Side-chain swaps in a minibinder against a Kushneria glycosyltransferase

The target was a Kushneria glycosyltransferase involved in cell wall biosynthesis, or possibly one domain of it.

Target sequence: MKKACFIINNMGSGGGTERVALTIINALAEKGHDITLLNLWQDDDMAFFNISSKVKVSCLSTSKTSFYLSYFSIVKKIRNFVKVHNFDTVINVESTLSLFIAPALCANKAWHVNWEHYNFTANGGSKLRTISRYIAAWMADTVVTLTHRDADIWKKRARPRAEILPINNPLPFAQEAYNYNPDAKVVLAVGRLSYQKGFDSLLSAWKEVTRDVQDWQLRIVGNGEDETSLRAQVGKLEITNSVTFFPPTKNIETHYREAGIYCMSSRFEGLPMVLIEANSYGLPIVSFNCLTGPSEVVENNVSGLLAAPENIDELAEKLKYMIKHRSERIKFSKAAYDSSPKFKLDNIIKQWEELINR

Starting binder sequence: MLSYKEILAYAILALISQLAKAKALGQDDDLDNIFGEDFDEEDYKRYSAKYGPGFALIYDLIYNDDYYEEFRRRR

Computed backbone of the complex, before any changes:
Amino acid sequence: MKKACFIINNMGSGGGTERVALTIINALAEKGHDITLLNLWQDDDMAFFNISSKVKVSCLSTSKTSFYLSYFSIVKKIRNFVKVHNFDTVINVESTLSLFIAPALCANKAWHVNWEHYNFTANGGSKLRTISRYIAAWMADTVVTLTHRDADIWKKRARPRAEILPINNPLPFAQEAYNYNPDAKVVLAVGRLSYQKGFDSLLSAWKEVTRDVQDWQLRIVGNGEDETSLRAQVGKLEITNSVTFFPPTKNIETHYREAGIYCMSSRFEGLPMVLIEANSYGLPIVSFNCLTGPSEVVENNVSGLLAAPENIDELAEKLKYMIKHRSERIKFSKAAYDSSPKFKLDNIIKQWEELINR
Amino acid sequence: MLSYKEILAYAILALISQLAKAKALGQDDDLDNIFGEDFDEEDYKRYSAKYGPGFALIYDLIYNDDYYEEFRRRR
Repeated sequence: MKKACFIINNMGSGGGTERVALTIINALAEKGHDITLLNLWQDDDMAFFNISSKVKVSCLSTSKTSFYLSYFSIVKKIRNFVKVHNFDTVINVESTLSLFIAPALCANKAWHVNWEHYNFTANGGSKLRTISRYIAAWMADTVVTLTHRDADIWKKRARPRAEILPINNPLPFAQEAYNYNPDAKVVLAVGRLSYQKGFDSLLSAWKEVTRDVQDWQLRIVGNGEDETSLRAQVGKLEITNSVTFFPPTKNIETHYREAGIYCMSSRFEGLPMVLIEANSYGLPIVSFNCLTGPSEVVENNVSGLLAAPENIDELAEKLKYMIKHRSERIKFSKAAYDSSPKFKLDNIIKQWEELINR
Repeated sequence: MLSYKEILAYAILALISQLAKAKALGQDDDLDNIFGEDFDEEDYKRYSAKYGPGFALIYDLIYNDDYYEEFRRRR
């Protein structure tokens, strides 16, 4: 039986990367694969996510320290852990971990998989992220990207020795029967209230929409560091009557069922689960075509509308078009719904099974 | 003889060591420029002298086609 080890910084942080990783890890373990999850840092609350009892969970360190103080110690600990357990495959969840894992595995026969959760160009102001991607391209055996668009970027920019293999994020639940309501007058946006998600741009676009449209509502679901500034922006733009903020919820599907349009204003993405989820409910999507996820889910002018990245006027134009054309919303909805089975969990897991059984 | 992965591992470890030293001395460079689009041959000479052969190797793999071809082979 092949032994696979997934290595992650910390499962307890509760982000989208951790959610995707856990979905894949649990599904593989429940299908009988030998799966170990290695956390580099001790989680204060491992109960935040439901980890399958079939997953072997370990942790290398009891506390997080600075990168430079801990780097060589962590490399040594990973090397020893992998050697002792004799894993056939080692997968780092998120590319920066290749800085530790590539040197740790350099004399080991284990198949090294670098699992990218953003895209090649997304460094968040850290050149260590950029360096880690070149290291992964050169030293890993496989780089898994979330999109075909990102795979092309890796191939062109990094000149990789590694195989570049696109594997989409999965739909984390069984797709419901088609039930789109074309009379729902809600534009839905879901995500962390952060710079990355670009809700400031969405609010500016929404102001333009409200000049022509009076009977639709913008519903923003999430929390984050920008909440205060975004609420202030709603006031400044004088759109308070048409914008509602909702807190994070375990019942996000209620929002998908109530929406008429899904909108994504992100500045950059990997392949967000909420976009795949909205697509599976047949929500027509209006999105900035940022690097890289939107074009993996949305076929422009078929299942939704893509605006040039960060072009607020174009986003507003696409939103107004979708709002004003009920029959087009129905056509986009059906196309979105019908395209969703490619993200079905079983299909994604088969791709992961092929990789870990090599 | 060292494999390509072992050579790269040593280059990474050497580079991280030099970056940590520069940061501890308050002499760290703007990393956005080390591997940025405006990077030129004078930058290469400067950063290779400062950060050592680990930087030079990683840079050459990124930007030098002949050096890249030597290391492109799969195991």

All structures and binding outcomes here were computer predictions, and none was measured.

1. The first mutant carried D32->Y, at a binder loop residue that only grazed target K127. It scored below the starting design, which remained the baseline. The tyrosine version could not be placed reliably on the target, so its contacts were unknown. A bulky ring may have suited this loop less well than a small acid near a lysine.

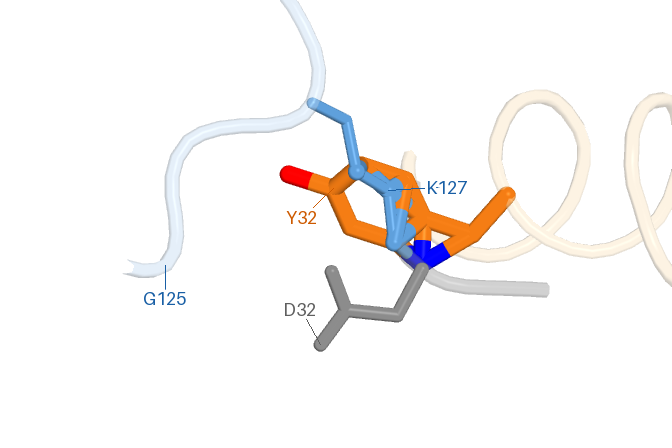
The D32->Y swap near target G125 and K127, with the old side chain in gray, the new one in orange and target residues in blue. The close-ups each come from a single predicted structure, whose polar contacts are dashed; only those that persist from model to model count as bonds in the text.

2. Next came N33->D in the same binder loop, where the asparagine had no consistent contact with the target. The swap was predicted to strengthen binding, and this mutant became the baseline. The aspartate made no consistent contact either, leaving the gain unexplained by the interface.

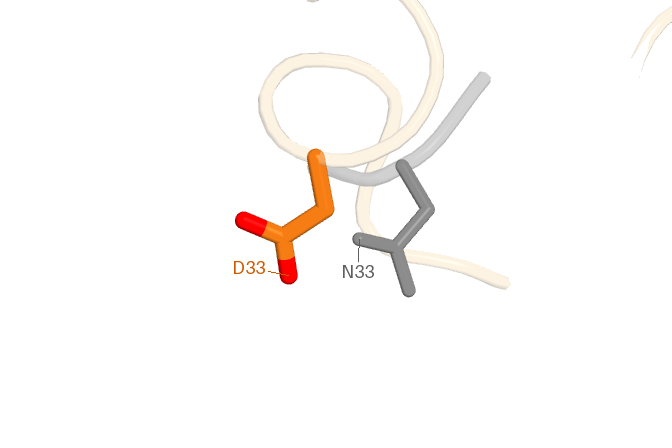
The N33->D swap, with no target residue near enough to draw.

3. This mutant paired L8->I in binder helix 1 with L61->V in helix 3. Both leucines rested against target W138, and L8 also met target M139. The pair ranked far lower than the baseline and was dropped. No dependable binding arrangement emerged. Isoleucine and valine branch right beside the backbone, which may have spoiled the fit around the tryptophan, although neither swap could be blamed individually.

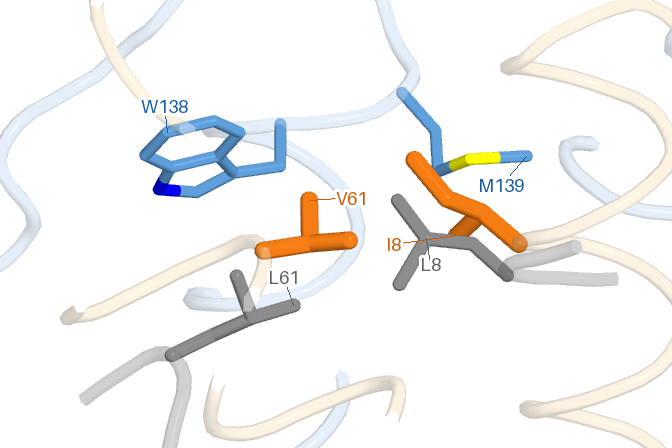
The L8->I and L61->V swaps beside target W138 and M139.

4. Three swaps came together: D30->S in the binder loop, and L61->Q and I62->S in helix 3. Binder D30 had brushed target K127, L61 had packed against target W138, and I62 had lain against target Y134 and W138 while its backbone hydrogen-bonded to target R159. The mutant was inferior by the score, so the baseline stood. The binder adopted a different pose, in which S30 skimmed target T65 and F67, while Q61 and S62 held no stable contact. Putting polar groups in place of two hydrophobic side chains plausibly cost helix 3 its hold on the aromatic patch.

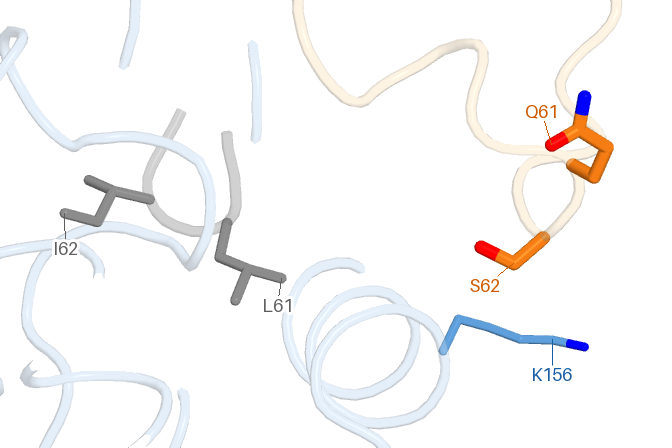
The I62->S and L61->Q swaps near target K156, with the old binder superimposed on the new pose.

5. K5->Q in binder helix 1 was combined with Y63->D in helix 3. The lysine had packed against target C106 and M139, hydrogen-bonded to the M139 backbone and formed a salt bridge with target D141. The tyrosine had only just reached target R159. Together the swaps were predicted to be severely damaging, and neither was kept. The model gave no trustworthy pose. Losing the lysine's charge and reach could have mattered, but so could exchanging a helical aromatic residue for aspartate, which forms helices poorly.

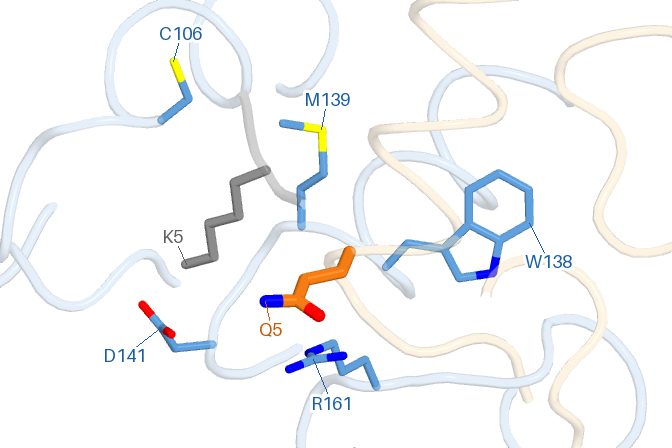
The K5->Q swap near target C106, W138, M139, D141 and R161, with the mutant superimposed on the earlier design's pose.

6. I58->T altered a residue of binder helix 3 that leaned on target W138. This mutant scored far below the baseline and was discarded. Its position on the target was uncertain. Threonine keeps isoleucine's branching but is smaller and carries a hydroxyl, so this single swap suggested that the site needed nonpolar bulk.

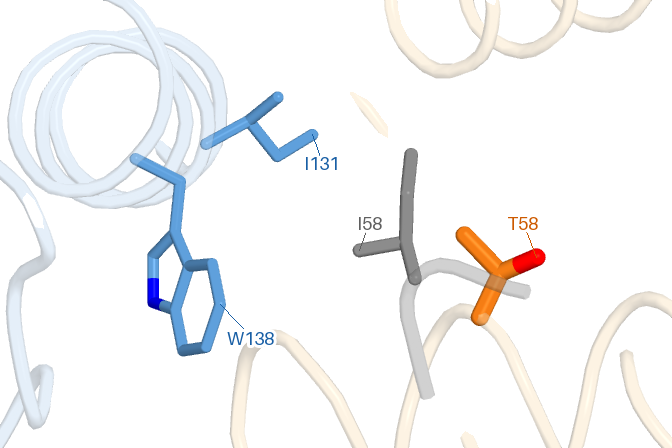
The I58->T swap beside target I131 and W138.

7. The swaps here were L13->F in binder helix 1 and D60->N in helix 3. The leucine had touched target Y71 and F72, whereas the aspartate had no lasting target contact. Superior by the score, the mutant became the new baseline. Binder F13 kept both aromatic neighbors and also reached target V75 and P103, while N60 stayed off the interface. The larger ring probably filled this hydrophobic patch more completely, though its effect was not separated from the removal of a charge at position 60.

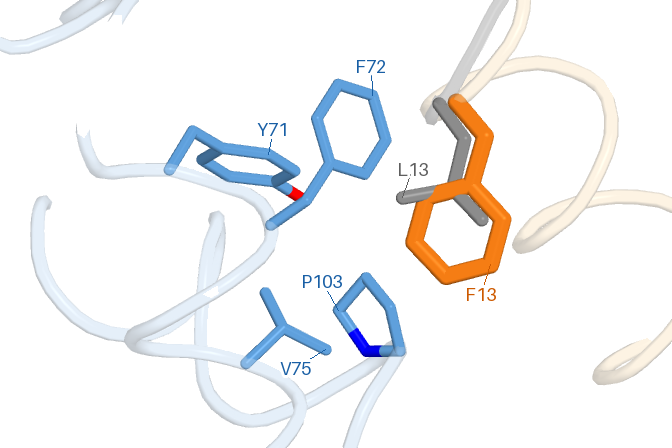
The L13->F swap among target Y71, F72, V75 and P103.

8. A14->S changed a position in binder helix 1 that made no regular contact with the target. It was predicted to be advantageous and was carried forward. The serine made no regular contact either, but the interface shifted elsewhere. In the binder loop, D30 now packed against target K127, L31 met target I131, and D32 formed a backbone-to-backbone hydrogen bond with target K127. Meanwhile binder K5 and A9 left target C106, and K5 lost its salt bridge to target D141. Closer seating of the loop may have outweighed those losses, although how the serine would cause it was unclear.

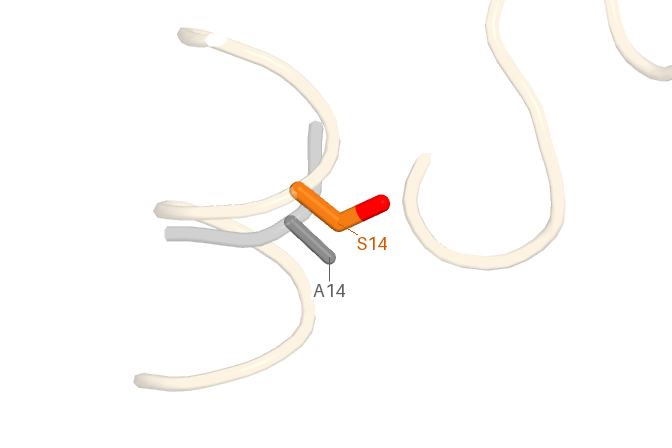
The A14->S swap, with no target residue within drawing range.

9. In L19->I, the original leucine of binder helix 1 lay against target Y68. The swap was predicted to weaken binding and was not retained. Isoleucine still touched that tyrosine, and binder K5 recovered its contacts with target C106 and D141. However, binder D28 lost a salt bridge to target K127, D30 left the same lysine, and L31 moved from target I131 to L128. The change in branching may have been enough to disturb the loop.

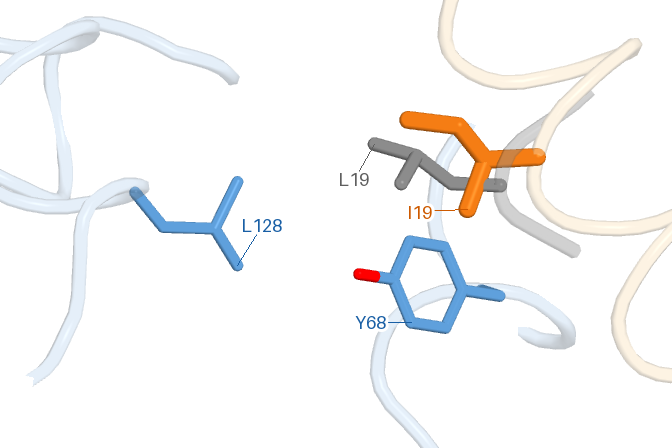
The L19->I swap near target Y68 and L128.

10. L8->V was made alone, at the binder helix 1 leucine that spanned target W138 and M139. The mutant ranked lower, leaving the baseline unchanged. Valine kept the methionine contact but no longer reached the tryptophan. The binder loop also gave up the same contacts with target K127 and I131 as in mutant 9, while binder K5 regained target D141. Leucine's shape therefore seemed useful here, consistent with the result for the pair containing L8->I.

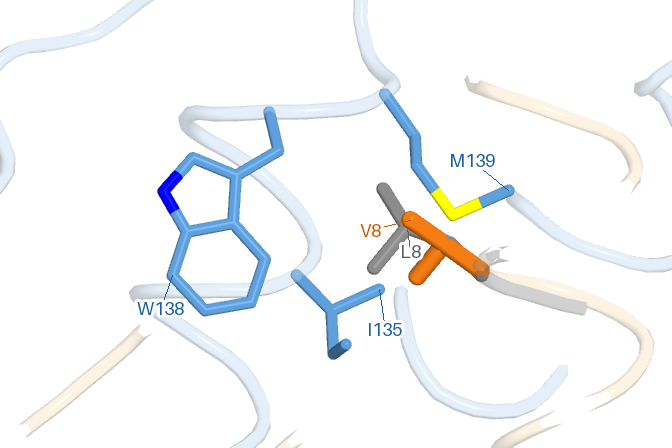
The L8->V swap beside target I135, W138 and M139.

11. This mutant combined I16->M and K23->Y in binder helix 1 with I62->V in helix 3. Binder I16 had contacted target F67, Y71 and F72. Binder K23 had packed against target Y68, close to the like charge of target K127, and I62 had engaged target Y134, W138 and R159. The trio scored above the baseline and replaced it. Binder M16 now lay against target Y71 and L99, Y23 covered target S66, Y68 and L69, and V62 preserved the isoleucine's contacts. Binder S17 and I58 picked up target F72 and I131, respectively, while A20 eased away from target Y68. Methionine's flexible reach, broader aromatic packing and relief of charge repulsion were all plausible contributors, but none was isolated.

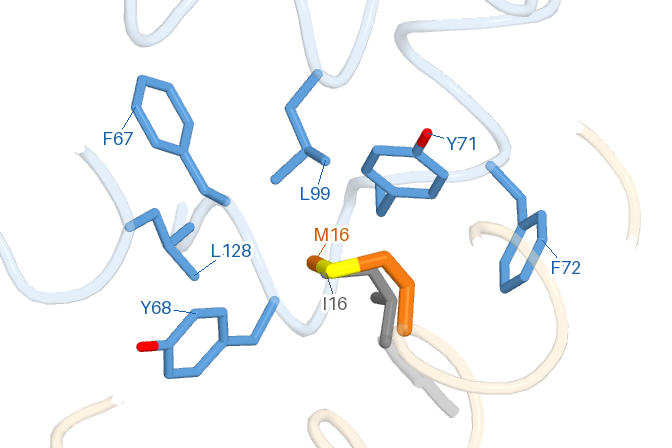
The I16->M swap among target F67, Y68, Y71, F72, L99 and L128.

12. L8->V, M16->W and A20->V all fell in binder helix 1. The leucine had touched target W138 and M139, the methionine had touched target Y71 and L99, and the alanine had lightly contacted target Y68 and L69. The combination was predicted to weaken binding greatly and was set aside. No convincing complex was modelled. L8->V had already scored poorly alone, and the added bulk at positions 16 and 20 may have crowded the helix against the target.

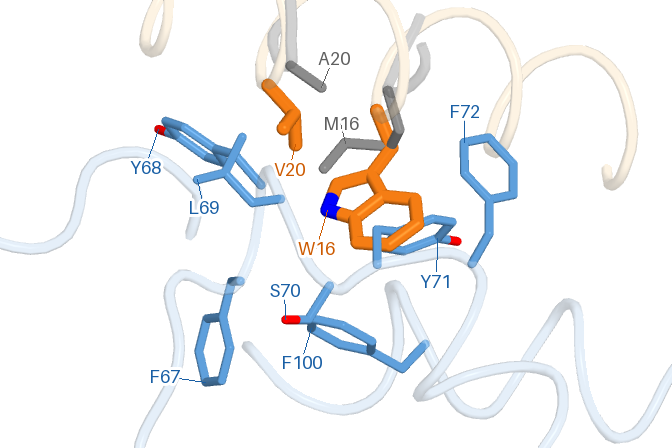
The M16->W and A20->V swaps near target F67, Y68, L69, S70, Y71, F72 and F100, with the mutant overlaid on the earlier design's pose.

13. E6->W and A20->M enlarged two residues of binder helix 1. The glutamate had made only glancing contact with target C106, as had the alanine with target Y68 and L69. This mutant was markedly inferior by the score, and the baseline held. Yet both new side chains found partners: W6 packed against target C106 and A107, and M20 against target Y68, L69 and F72. Binder K5 also regained target D141, but D32 lost its packing against target T130, and I58 lost target I131. The extra bulk may have improved local packing at the expense of the overall fit.

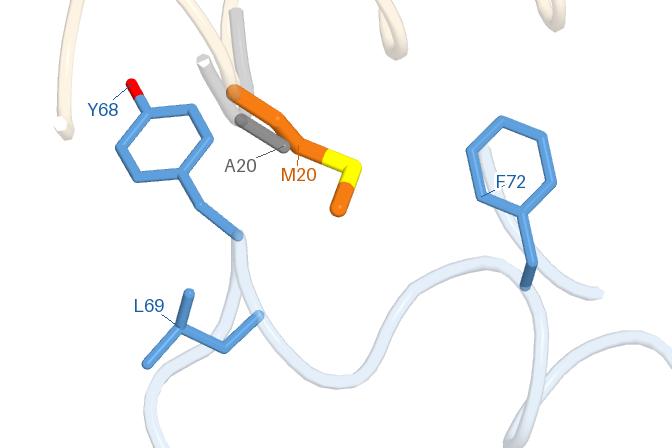
The A20->M swap beside target Y68, L69 and F72.

14. M16->I restored the starting residue in binder helix 1, alongside L61->I in helix 3. The methionine had met target Y71 and L99, and the leucine had packed against target W138 with a backbone hydrogen bond to target R159. The mutant ranked much lower, so neither swap was adopted. Binder I16 returned to target F67, Y71 and F72 without reaching L99, and I61 kept the tryptophan but lost the hydrogen bond. Binder S17, Y23 and D28 lost contacts with target F72, L69 and K127, respectively, although K5 recovered target C106 and D141. Branching next to the backbone may have fitted poorly at either position, or at both.

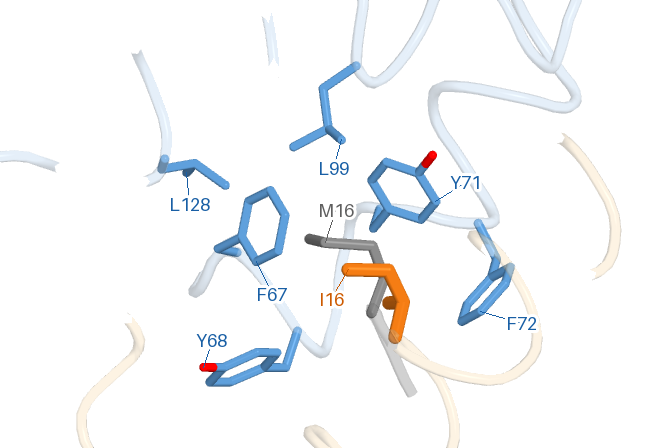
The M16->I swap among target F67, Y68, Y71, F72, L99 and L128.

15. R72->Y changed a residue in binder helix 4 whose backbone hydrogen-bonded to target R161. The swap was predicted to be tolerated, scoring about level with the baseline, which stayed in place. The tyrosine packed against target R161 instead, and binder K5 again paired with target D141. One modest interaction appeared to have been traded for another.

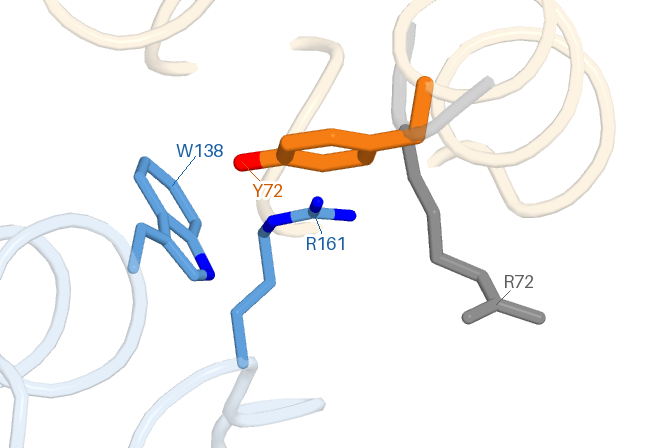
The R72->Y swap near target W138 and R161.

The best design was mutant 11, which carried L13->F, A14->S, I16->M, K23->Y, N33->D, D60->N and I62->V. It ranked far higher than the starting design, and its interface was predicted with confidence.

Final binder sequence: MLSYKEILAYAIFSLMSQLAKAYALGQDDDLDDIFGEDFDEEDYKRYSAKYGPGFALIYNLVYNDDYYEEFRRRR

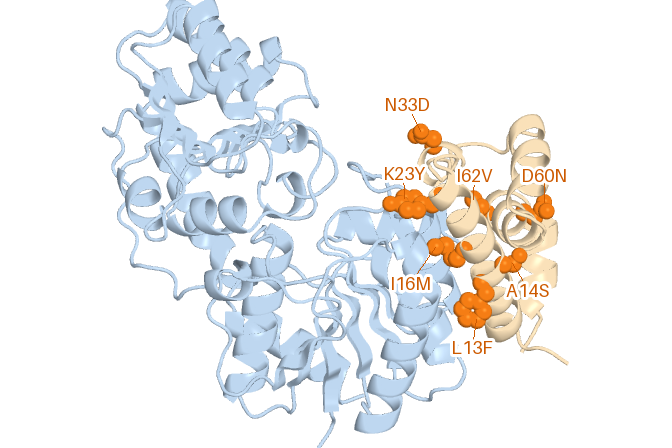
The whole final complex, with the target in pale blue, the binder in pale orange and side chains that differ from the start as orange spheres.

The predictions favored hydrophobic coverage of two target patches. Around target Y68, Y71, F72, L99 and P103, the preferred binder had aromatic residues at 13 and 23, flexible methionine at 16 and leucine at 19. Around target Y134, W138 and M139, it had leucines at 8 and 61, isoleucine at 58 and valine at 62. Only positions 8, 19 and 58 among these were tested singly, so the other preferences were less certain.

Polar contacts framed this core. The binder loop held target K127 and T130 through the acidic D28, D30 and D32, while binder L61, V62, D65 and Y68 engaged target R159. The salt bridge from binder K5 to target D141 seemed dispensable, since it returned in several mutants that scored no higher.

The predictions argued against polar replacements facing target W138, valine or isoleucine in place of the interface leucines, and tyrosine at binder position 32. Both mutants that enlarged binder A20 also fared very poorly, though each carried other swaps. Added packing was favored when the loop and helix 3 kept their hold on the target.